A binder to this site on a nuclear transport factor 2 family protein from Nocardioidaceae faces a mixed chemical problem: methionines, aromatic rings and branched aliphatic side chains lie among acidic residues, so nonpolar surface must be covered without stranding charges away from water. All structures and binding effects described here come from computation, not experiment.

Target sequence: MTDIEALTARLQRLEDIEAARNMHHVYAEILEEPNAKTVGQLFADDGVLRTPMGDFVGRDDIEGFYAMAFEADTSVKQHLIVNPKVISAEPGLVRLQSYFLYLGRGDDASVIGWGTYDDLIDVSGPDPLFREKTIGIIVGTTLEAGWKKVVQ

Starting nanobody: QVQLVESGGGVVQPGRSLRLSCAASGSVDSILFTGWYRQAPGKQRELVASIAVKKGKPNYADSVKGRFTISRDNSKNTMYLQMNSLKPEDTAVYYCYAVVKNKDSEDPFFWRLYWGQGTQVTVSS

A model of the two together, with the target as the first chain:
């Protein structure tokens, strides 16, 4: 049986991908009960977060971003991370591209929107860590306004 | 949509004081909170102090607690940083920032981050 090593490598790759997908569940749960320190612990010590508002480098800087975000947006919110695509899967390191659906119920308005994540996830240790996370924005609206905006 | 202009930086001797100002214009009624970051050469930027516009307790970095005081004059839409007992380690470019409620219905972020141009503070003997 000369294929044992090949099968073992395929199993490891699937386990690495599953660990990376589970990170999306962990991340989404933390955003439901937001805590900037807890989100920061999902990142490598030298991790990078890229956002439309700028890049944040290192765990402390990333915690600062989420602290600002959670204080600025006190809505009851839900992130649904969907359609993950495996871009690459090296041993212990997985890149995923996905969409997120954002639902927010706030004091003044209810909002819905979506954007993108590009995530490089280190799964080599006992707990997966984001090495890089890039947040993109596509569109959003309030439920009151809807997407009926006219654009010529 | 919000413009921030810092002033009050300069060169001072250790132990002296400076007062930085950050004047906000534009959609100032939408400012949720504001504060100061600083960046020394070769170092990562760090939070110095912040204050919520609406009845918030000021927050300070440990390195400045007890020496720096952040305050806001709502009638002038101006935030201040009183810096007492200055040390050479306080030498940096100081940036004010504002977190502003986003009212664009096509933007899923509830807030935006705006930065000033920065003002140099140099503490040297």
């Amino acid at each position: 049986m000369t294929d044992i090593e090949a099968l073992t490598a395929r199993l490891q790759r699937l386990e690495d991908i599953e660990a990376a997908r589970n990170m999306h569940h962990v991340y989404a749960e933390i955003l439901e009960e937001p805590n900037a320190k807890t989100v920061g612990q999902l990142f490598a010590d030298d991790g990078v977060l890229r956002t439309p508002m700028g890049d944040f480098v290192g765990r402390d800087d990333i915690e600062g971003f989420y602290a600002m975000a959670f204080e600025a947006d006190t809505s009851v919110k839900q992130h649904l991370i969907v359609n993950p695509k495996v871009i690459s899967a090296e041993p212990g390191l997985v890149r995923l591209q996905s969409y997120f659906l954002y639902l927010g119920r706030g004091d003044d308005a209810s909002v819905i929107g979506w954007g993108t994540y590009d995530d490089l996830i280190d799964v080599s240790g006992p707990d997966p860590l984001f090495r890089e996370k890039t947040i993109g924005i596509i569109v959003g609206t309030t439920l009151e306004a809807g997407w009926k905006k006219v654009v010529q | 949509q919000v413009q921030l202009v810092e002033s009050g930086g300069g060169v001072v001797q250790p132990g002296r004081s400076l007062r930085l100002s950050c004047a906000a214009s534009g959609s100032v009624d939408s400012i949720l909170f504001t504060g100061w970051y600083r960046q020394a050469p070769g170092k990562q930027r760090e939070l110095v102090a912040s204050i919520a516009v609406k009845k918030g307790k000021p927050n300070y970095a440990d390195s400045v607690k007890g020496r720096f005081t952040i305050s806001r004059d709502n009638s002038k839409n101006t935030m201040y940083l009183q810096m007492n007992s200055l040390k050479p380690e306080d030498t940096a470019v100081y940036y004010c920032y504002a977190v502003v409620k986003n009212k664009d219905s096509e933007d899923p972020f509830f807030w935006r981050l705006y930065w000033g141009q920065g003002t140099q503070v140099t503490v040297s003997s």

Numbering runs sequentially along each chain, not by an antibody scheme. The starting binder gathers Phe33 of CDR1 and Tyr97, Val99, Trp111 and Leu113 of CDR3 around the target's helical Met68. Its framework Arg45 forms a salt bridge with target Asp61. Each round is compared with the best design so far, and replacements are always in the binder.

Round 1 makes S105Q/P108K/F110L in CDR3. Ser105 grazes target Gly140 and Thr141, Pro108 rests on Val139, and Phe110 lies against Tyr102 and Val111. The variant ranks worse and has no reliable modelled pose. Adding charge and removing a ring at nonpolar contacts are both plausible costs.

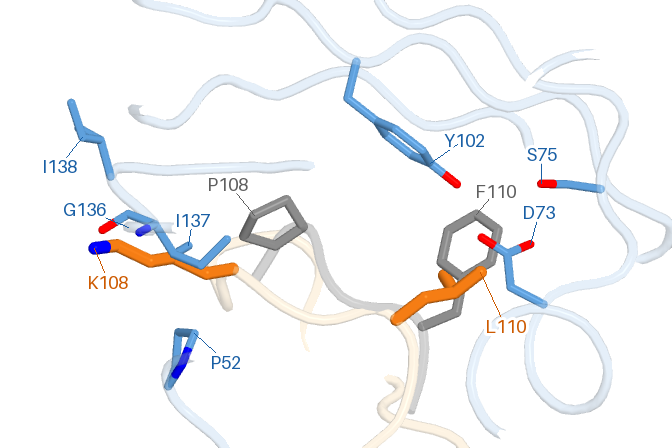
F110L and P108K, overlaid on the earlier pose near target Tyr102 and Ile137, with old side chains gray, new ones orange and target residues blue. Here and below, any dashes link polar atoms that lie close in one sampled model; the text counts only contacts that most of the models share.

Round 2 introduces F33S/E106D/L113F. Phe33 covers target Met68, Glu71 and Ala72, Glu106 has no steady partner, and Leu113 meets Met53 and Met68. Computed binding is about unchanged, and the variant is set aside. In a shifted pose, Ser33 only brushes the helix, Phe113 meets target Phe56 and Met68, and binder Lys54 pairs with target Asp108. Gains and losses may cancel.

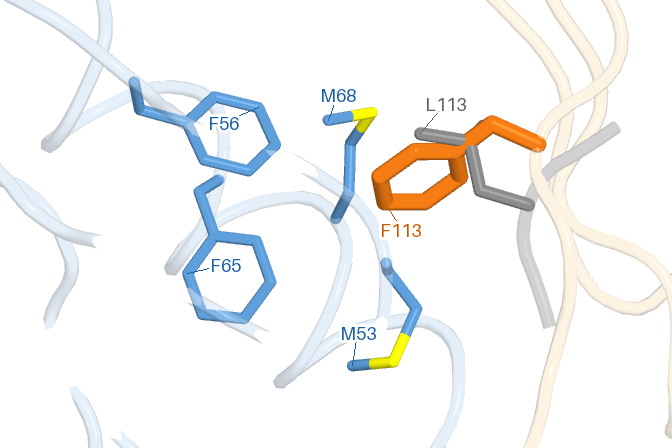
L113F with target Met53, Phe56, Phe65 and Met68.

Round 3 tests L32T/P108R/F109W. Leu32 touches target Ala72, Pro108 touches Val139, and Phe109 sits on Pro52 and Met53. The modelled interaction gets much weaker, and no dependable pose emerges. Added polarity, charge or bulk could each disturb these nonpolar contacts.

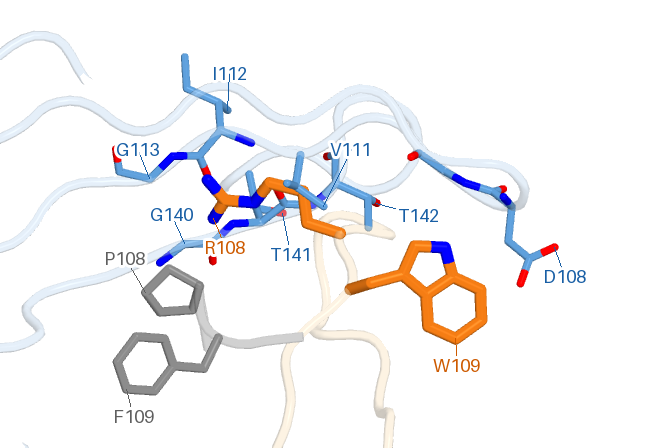
F109W and P108R, overlaid on the earlier pose near target Val111 and Gly140.

Round 4 makes S105I alone, at the serine that skims target Gly140 and Thr141. The replacement is computed to be favorable and enters the best design so far. Ile105 keeps those light contacts and just reaches target Ala145. It may bury a little more nonpolar surface or restrain the loop, but the contacts explain little.

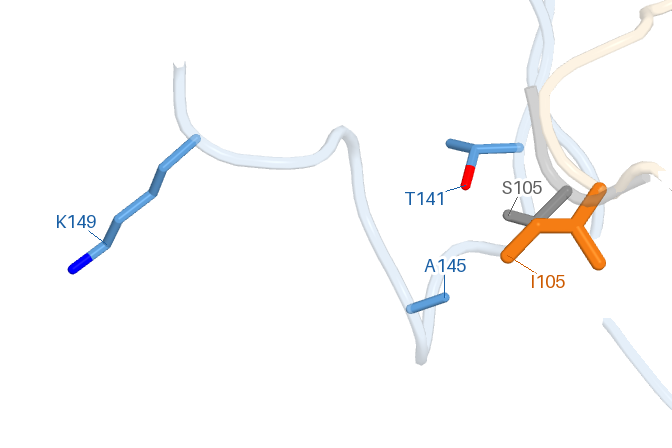
S105I with target Thr141, Ala145 and Lys149.

Round 5 combines A52L/F110Y/L113Y. Ala52 in CDR2 has no consistent partner, Phe110 contacts target Tyr102 and Val111, and Leu113 lies on Met53, Phe56 and Met68. Computed binding goes down sharply, leaving the pose uncertain. All three side chains grow, so crowding or buried hydroxyls may be responsible.

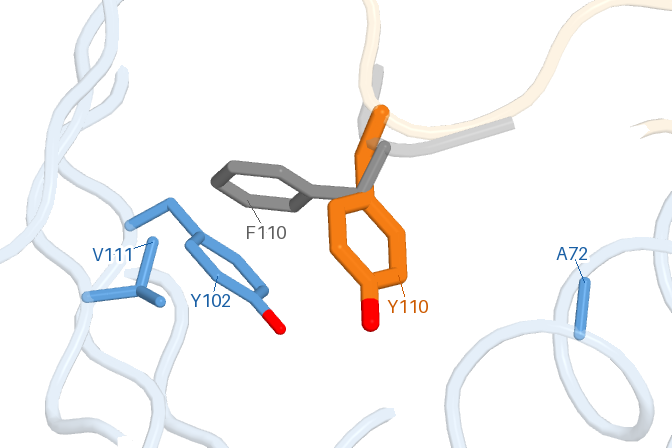
F110Y, overlaid on the earlier pose near target Ala72, Tyr102 and Val111.

Round 6 makes V99F, where the valine leans on target Met68. This is predicted to destabilize the complex greatly, and the binder cannot be placed with confidence. A ring suits methionine chemically, but may lack room here, since binder Trp111 already occupies that part of the helix.

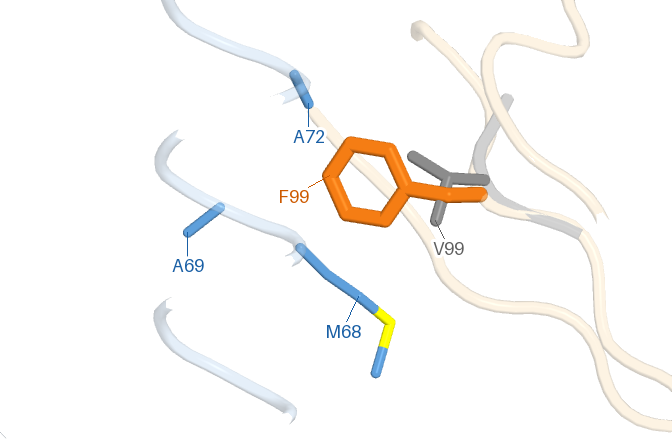
V99F, overlaid on the earlier pose near target Met68, Ala69 and Ala72.

Round 7 brings in L32G/P108V/F109Y. Leu32 meets target Ala72, Pro108 now runs along the strand from Ile137 to Gly140, and Phe109 touches Pro52, Met53 and Ile137. The variant ranks far worse, without a trustworthy pose. Losing both a side chain and proline's backbone constraint might loosen the two loops.

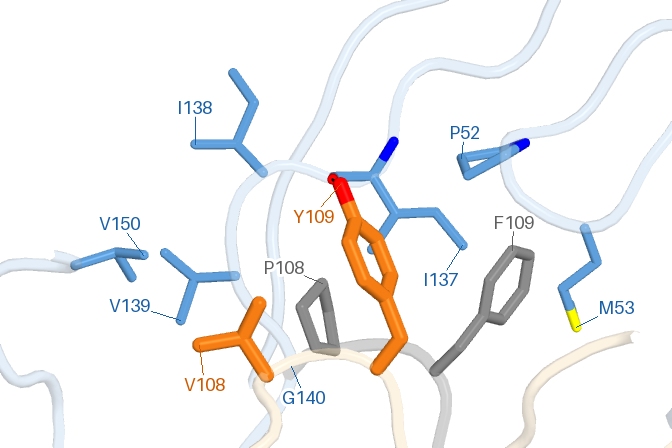
F109Y and P108V with target Pro52, Met53 and Ile137 to Gly140.

Round 8 examines L32F/I105Y/F110Y. Leu32 contacts target Ala72, Ile105 brushes Gly140, Thr141 and Ala145, and Phe110 rests on Tyr102 and Val111. The set is computed to be highly unfavorable, and its pose is unresolved. It shares F110Y with round 5, which casts suspicion on the hydroxyl without isolating it.

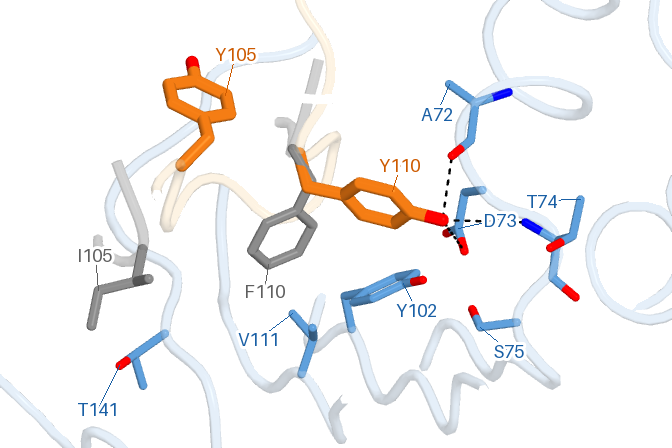
F110Y and I105Y with target Asp73, Tyr102, Val111 and Thr141.

Round 9 makes V99A/F109G/F110W. Val99 touches target Met68, Phe109 covers Pro52, Met53 and Ile137, and Phe110 meets Tyr102 and Val111. The modelled interaction becomes far weaker, with no credible pose. Two truncations probably leave gaps that a larger ring at 110 cannot fill.

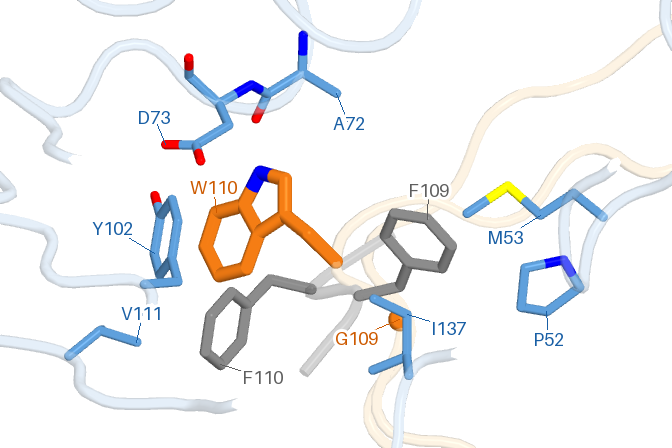
F110W and F109G, overlaid on the earlier pose near target Met53, Tyr102 and Ile137.

Round 10 applies I105V/P108I/R112L. Ile105 lightly touches target Gly140, Thr141 and Ala145, Pro108 follows the Ile137 strand, and Arg112 grazes Met53. Computed binding drops steeply, and no pose is well supported. A beta-branched residue in place of proline may reshape the loop, though the other replacements could contribute.

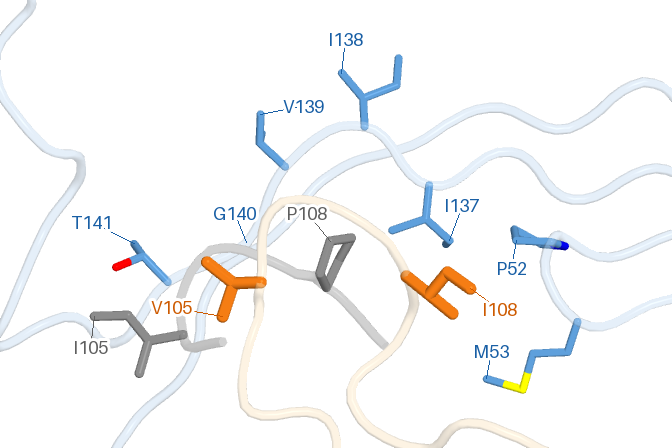
P108I and I105V, overlaid on the earlier pose near target Ile137 to Thr141.

Round 11 tries K103E/I105T/F109L. Lys103 has no lasting target contact, Ile105 skims Gly140, Thr141 and Ala145, and Phe109 lies on Pro52, Met53 and Ile137. The combination ranks much worse and yields no secure pose. Reversing a positive charge could be costly against an acidic target, but the effects cannot be separated.

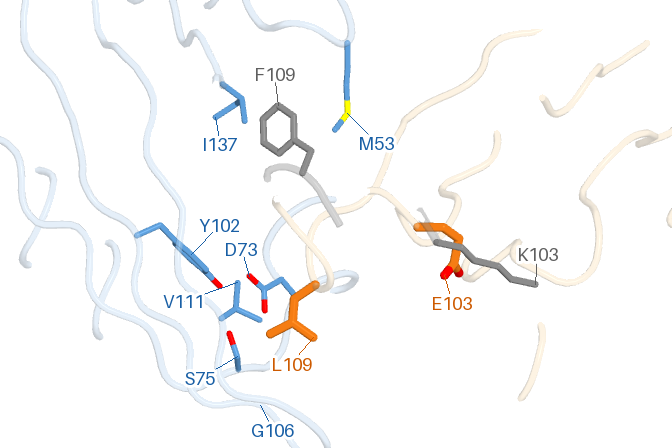
F109L and K103E, overlaid on the earlier pose near target Met53, Asp73 and Ile137.

Round 12 makes A52M/Y97V/P108L. Ala52 lacks a steady partner, Tyr97 touches target Met68, and Pro108 lines the Ile137 strand. The predicted effect is roughly neutral, and the replacements are not kept. Met52 grazes target Glu71, Val97 retains Met68, and Leu108 reaches strand residues including Phe100, Tyr102 and Trp114. This new packing may offset losses such as the contact between binder Trp111 and target Met68.

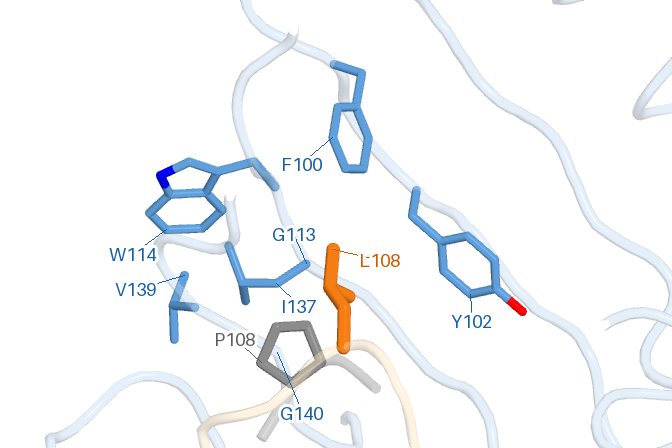
P108L with target Phe100, Tyr102, Trp114 and Ile137.

Round 13 introduces F33V/A52G/F109L. Phe33 spans target Met68, Glu71 and Ala72, Ala52 has no regular contact, and Phe109 covers Pro52, Met53 and Ile137. Computed binding goes up, and all three join the best design so far. Val33 keeps target Glu71 and Ala72, Leu109 keeps all of phenylalanine's partners, and binder Tyr37 gains a hydrogen bond to the target's Asp61 backbone. Smaller side chains may let the framework settle against the helix. F109L also appeared in round 11, so its companions evidently matter.

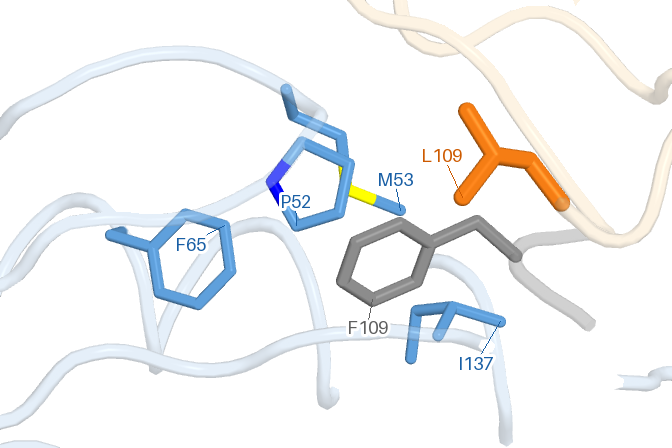
F109L with target Pro52, Met53, Phe65 and Ile137.

Round 14 makes K57R in CDR2, where the lysine only brushes target Glu71. The variant ranks about the same and is not adopted. Arg57 makes the same faint contact, as might be expected when charge is conserved at the periphery.

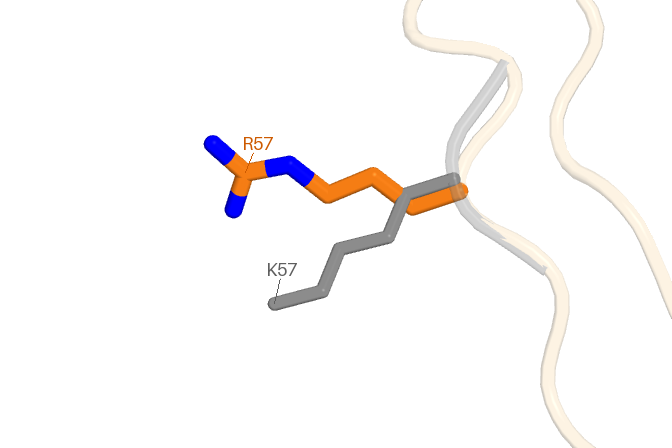
K57R, with no target residue near enough to be drawn.

Round 15 combines V99F/D107N/W111N. Val99 touches target Met68 and Ala72, Asp107 grazes Gly140, and Trp111 lies on Met53, Phe65 and Ala69. The set is predicted to stabilize the complex and is carried forward. Phe99 now covers target Met53, Phe65, Met68, Ala69 and Ala72, while Asn111 makes only glancing contact. Asn107 hydrogen bonds to the target backbone at Ile112 and Thr141, using an amide that can donate where aspartate cannot. The contrast with round 6 suggests that removing tryptophan frees space for phenylalanine, although no replacement is isolated and the background has also changed.

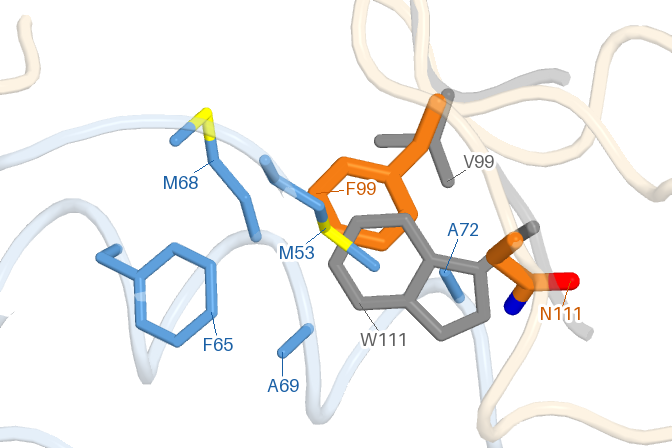
V99F and W111N with target Met53, Phe65, Met68, Ala69 and Ala72.

Round 16 tests F110M, with the ring now lying on target Ile137, Val139 and Gly140. The modelled interaction gets weaker. Met110 retains only Ile137, and binder Phe99 loses target Phe65. A flexible chain probably covers this strand less well than a flat ring.

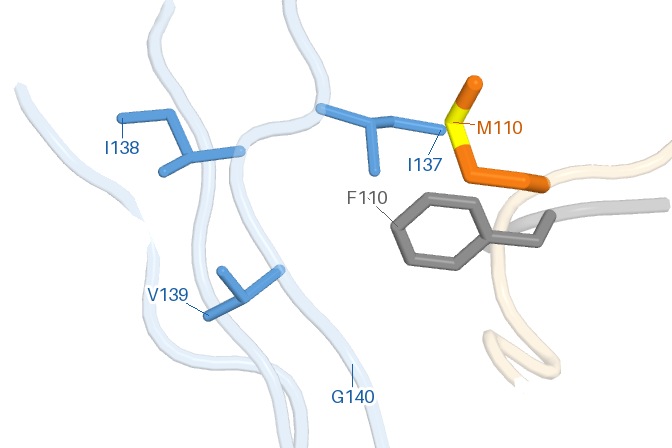
F110M with target Ile137, Ile138, Val139 and Gly140.

Round 17 makes P108V, at a proline that now contacts target Asp73, Tyr102 and Val111. The replacement is computed to be strongly unfavorable. Val108 lies on target Val111, Gly140 and Thr141 and forms a backbone hydrogen bond with Gly140. However, binder Asn107 loses its bond to target Ile112, and Phe99 loses Phe65. The freed backbone NH appears to support a different loop arrangement at the expense of other contacts.

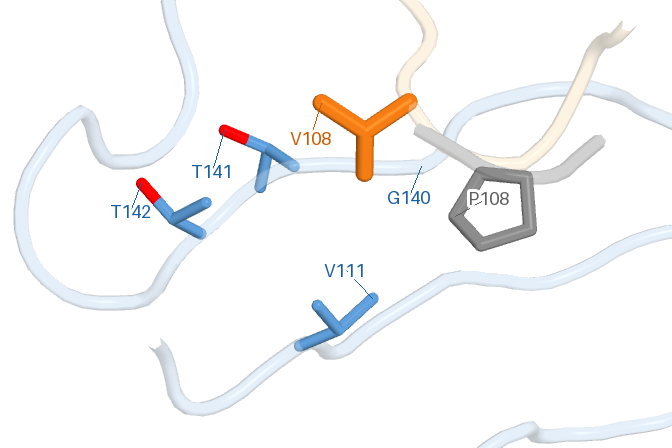
P108V, with the old binder overlaid on the new pose near target Val111, Gly140 and Thr141.

The best design overall comes from round 15 and carries F33V/A52G/V99F/S105I/D107N/F109L/W111N. It ranks far better than the start, with a confidently predicted interface.

Final nanobody: QVQLVESGGGVVQPGRSLRLSCAASGSVDSILVTGWYRQAPGKQRELVASIGVKKGKPNYADSVKGRFTISRDNSKNTMYLQMNSLKPEDTAVYYCYAFVKNKDIENPLFNRLYWGQGTQVTVSS

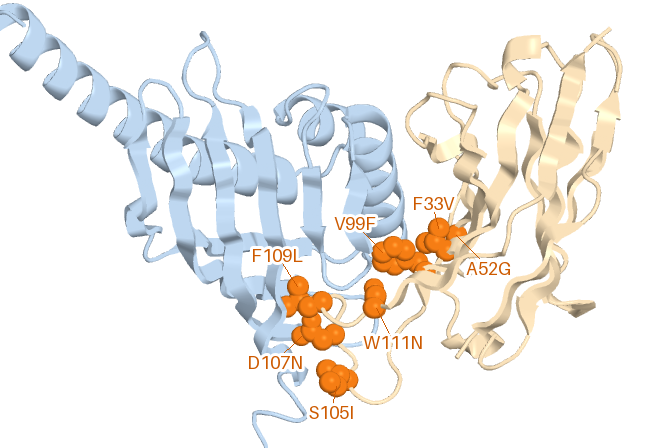
The final complex, with the target pale blue, the binder pale orange and side chains that differ from the start as orange spheres.

The predictions favor one large ring on the target patch formed by Met53, Phe65, Met68 and Ala69: binder Phe99 with a small residue at 111, flanked by Tyr97 and Leu113. Along the target's strands they favor Pro108 to shape the loop, Leu109 against Phe100, Tyr102 and Ile137, and Phe110 across Ile137, Val139 and Gly140. Binder Asn107 supplies hydrogen bonds to the target backbone, and isoleucine is preferred to serine at 105.

At the acidic rim, the modelled binder pairs Arg45 with target Asp61 and Lys54 with target Asp107 and Asp108. Its Ser50, Asn59 and Gly52 backbone hydrogen bond to target Glu71, with compact Val33 nearby. The predictions argue against combining Phe99 with Trp111, against valine at 108 and against methionine at 110. Charge at 108, tyrosine at 110 and replacement of Leu32 also merit caution, though each was tested only alongside other changes.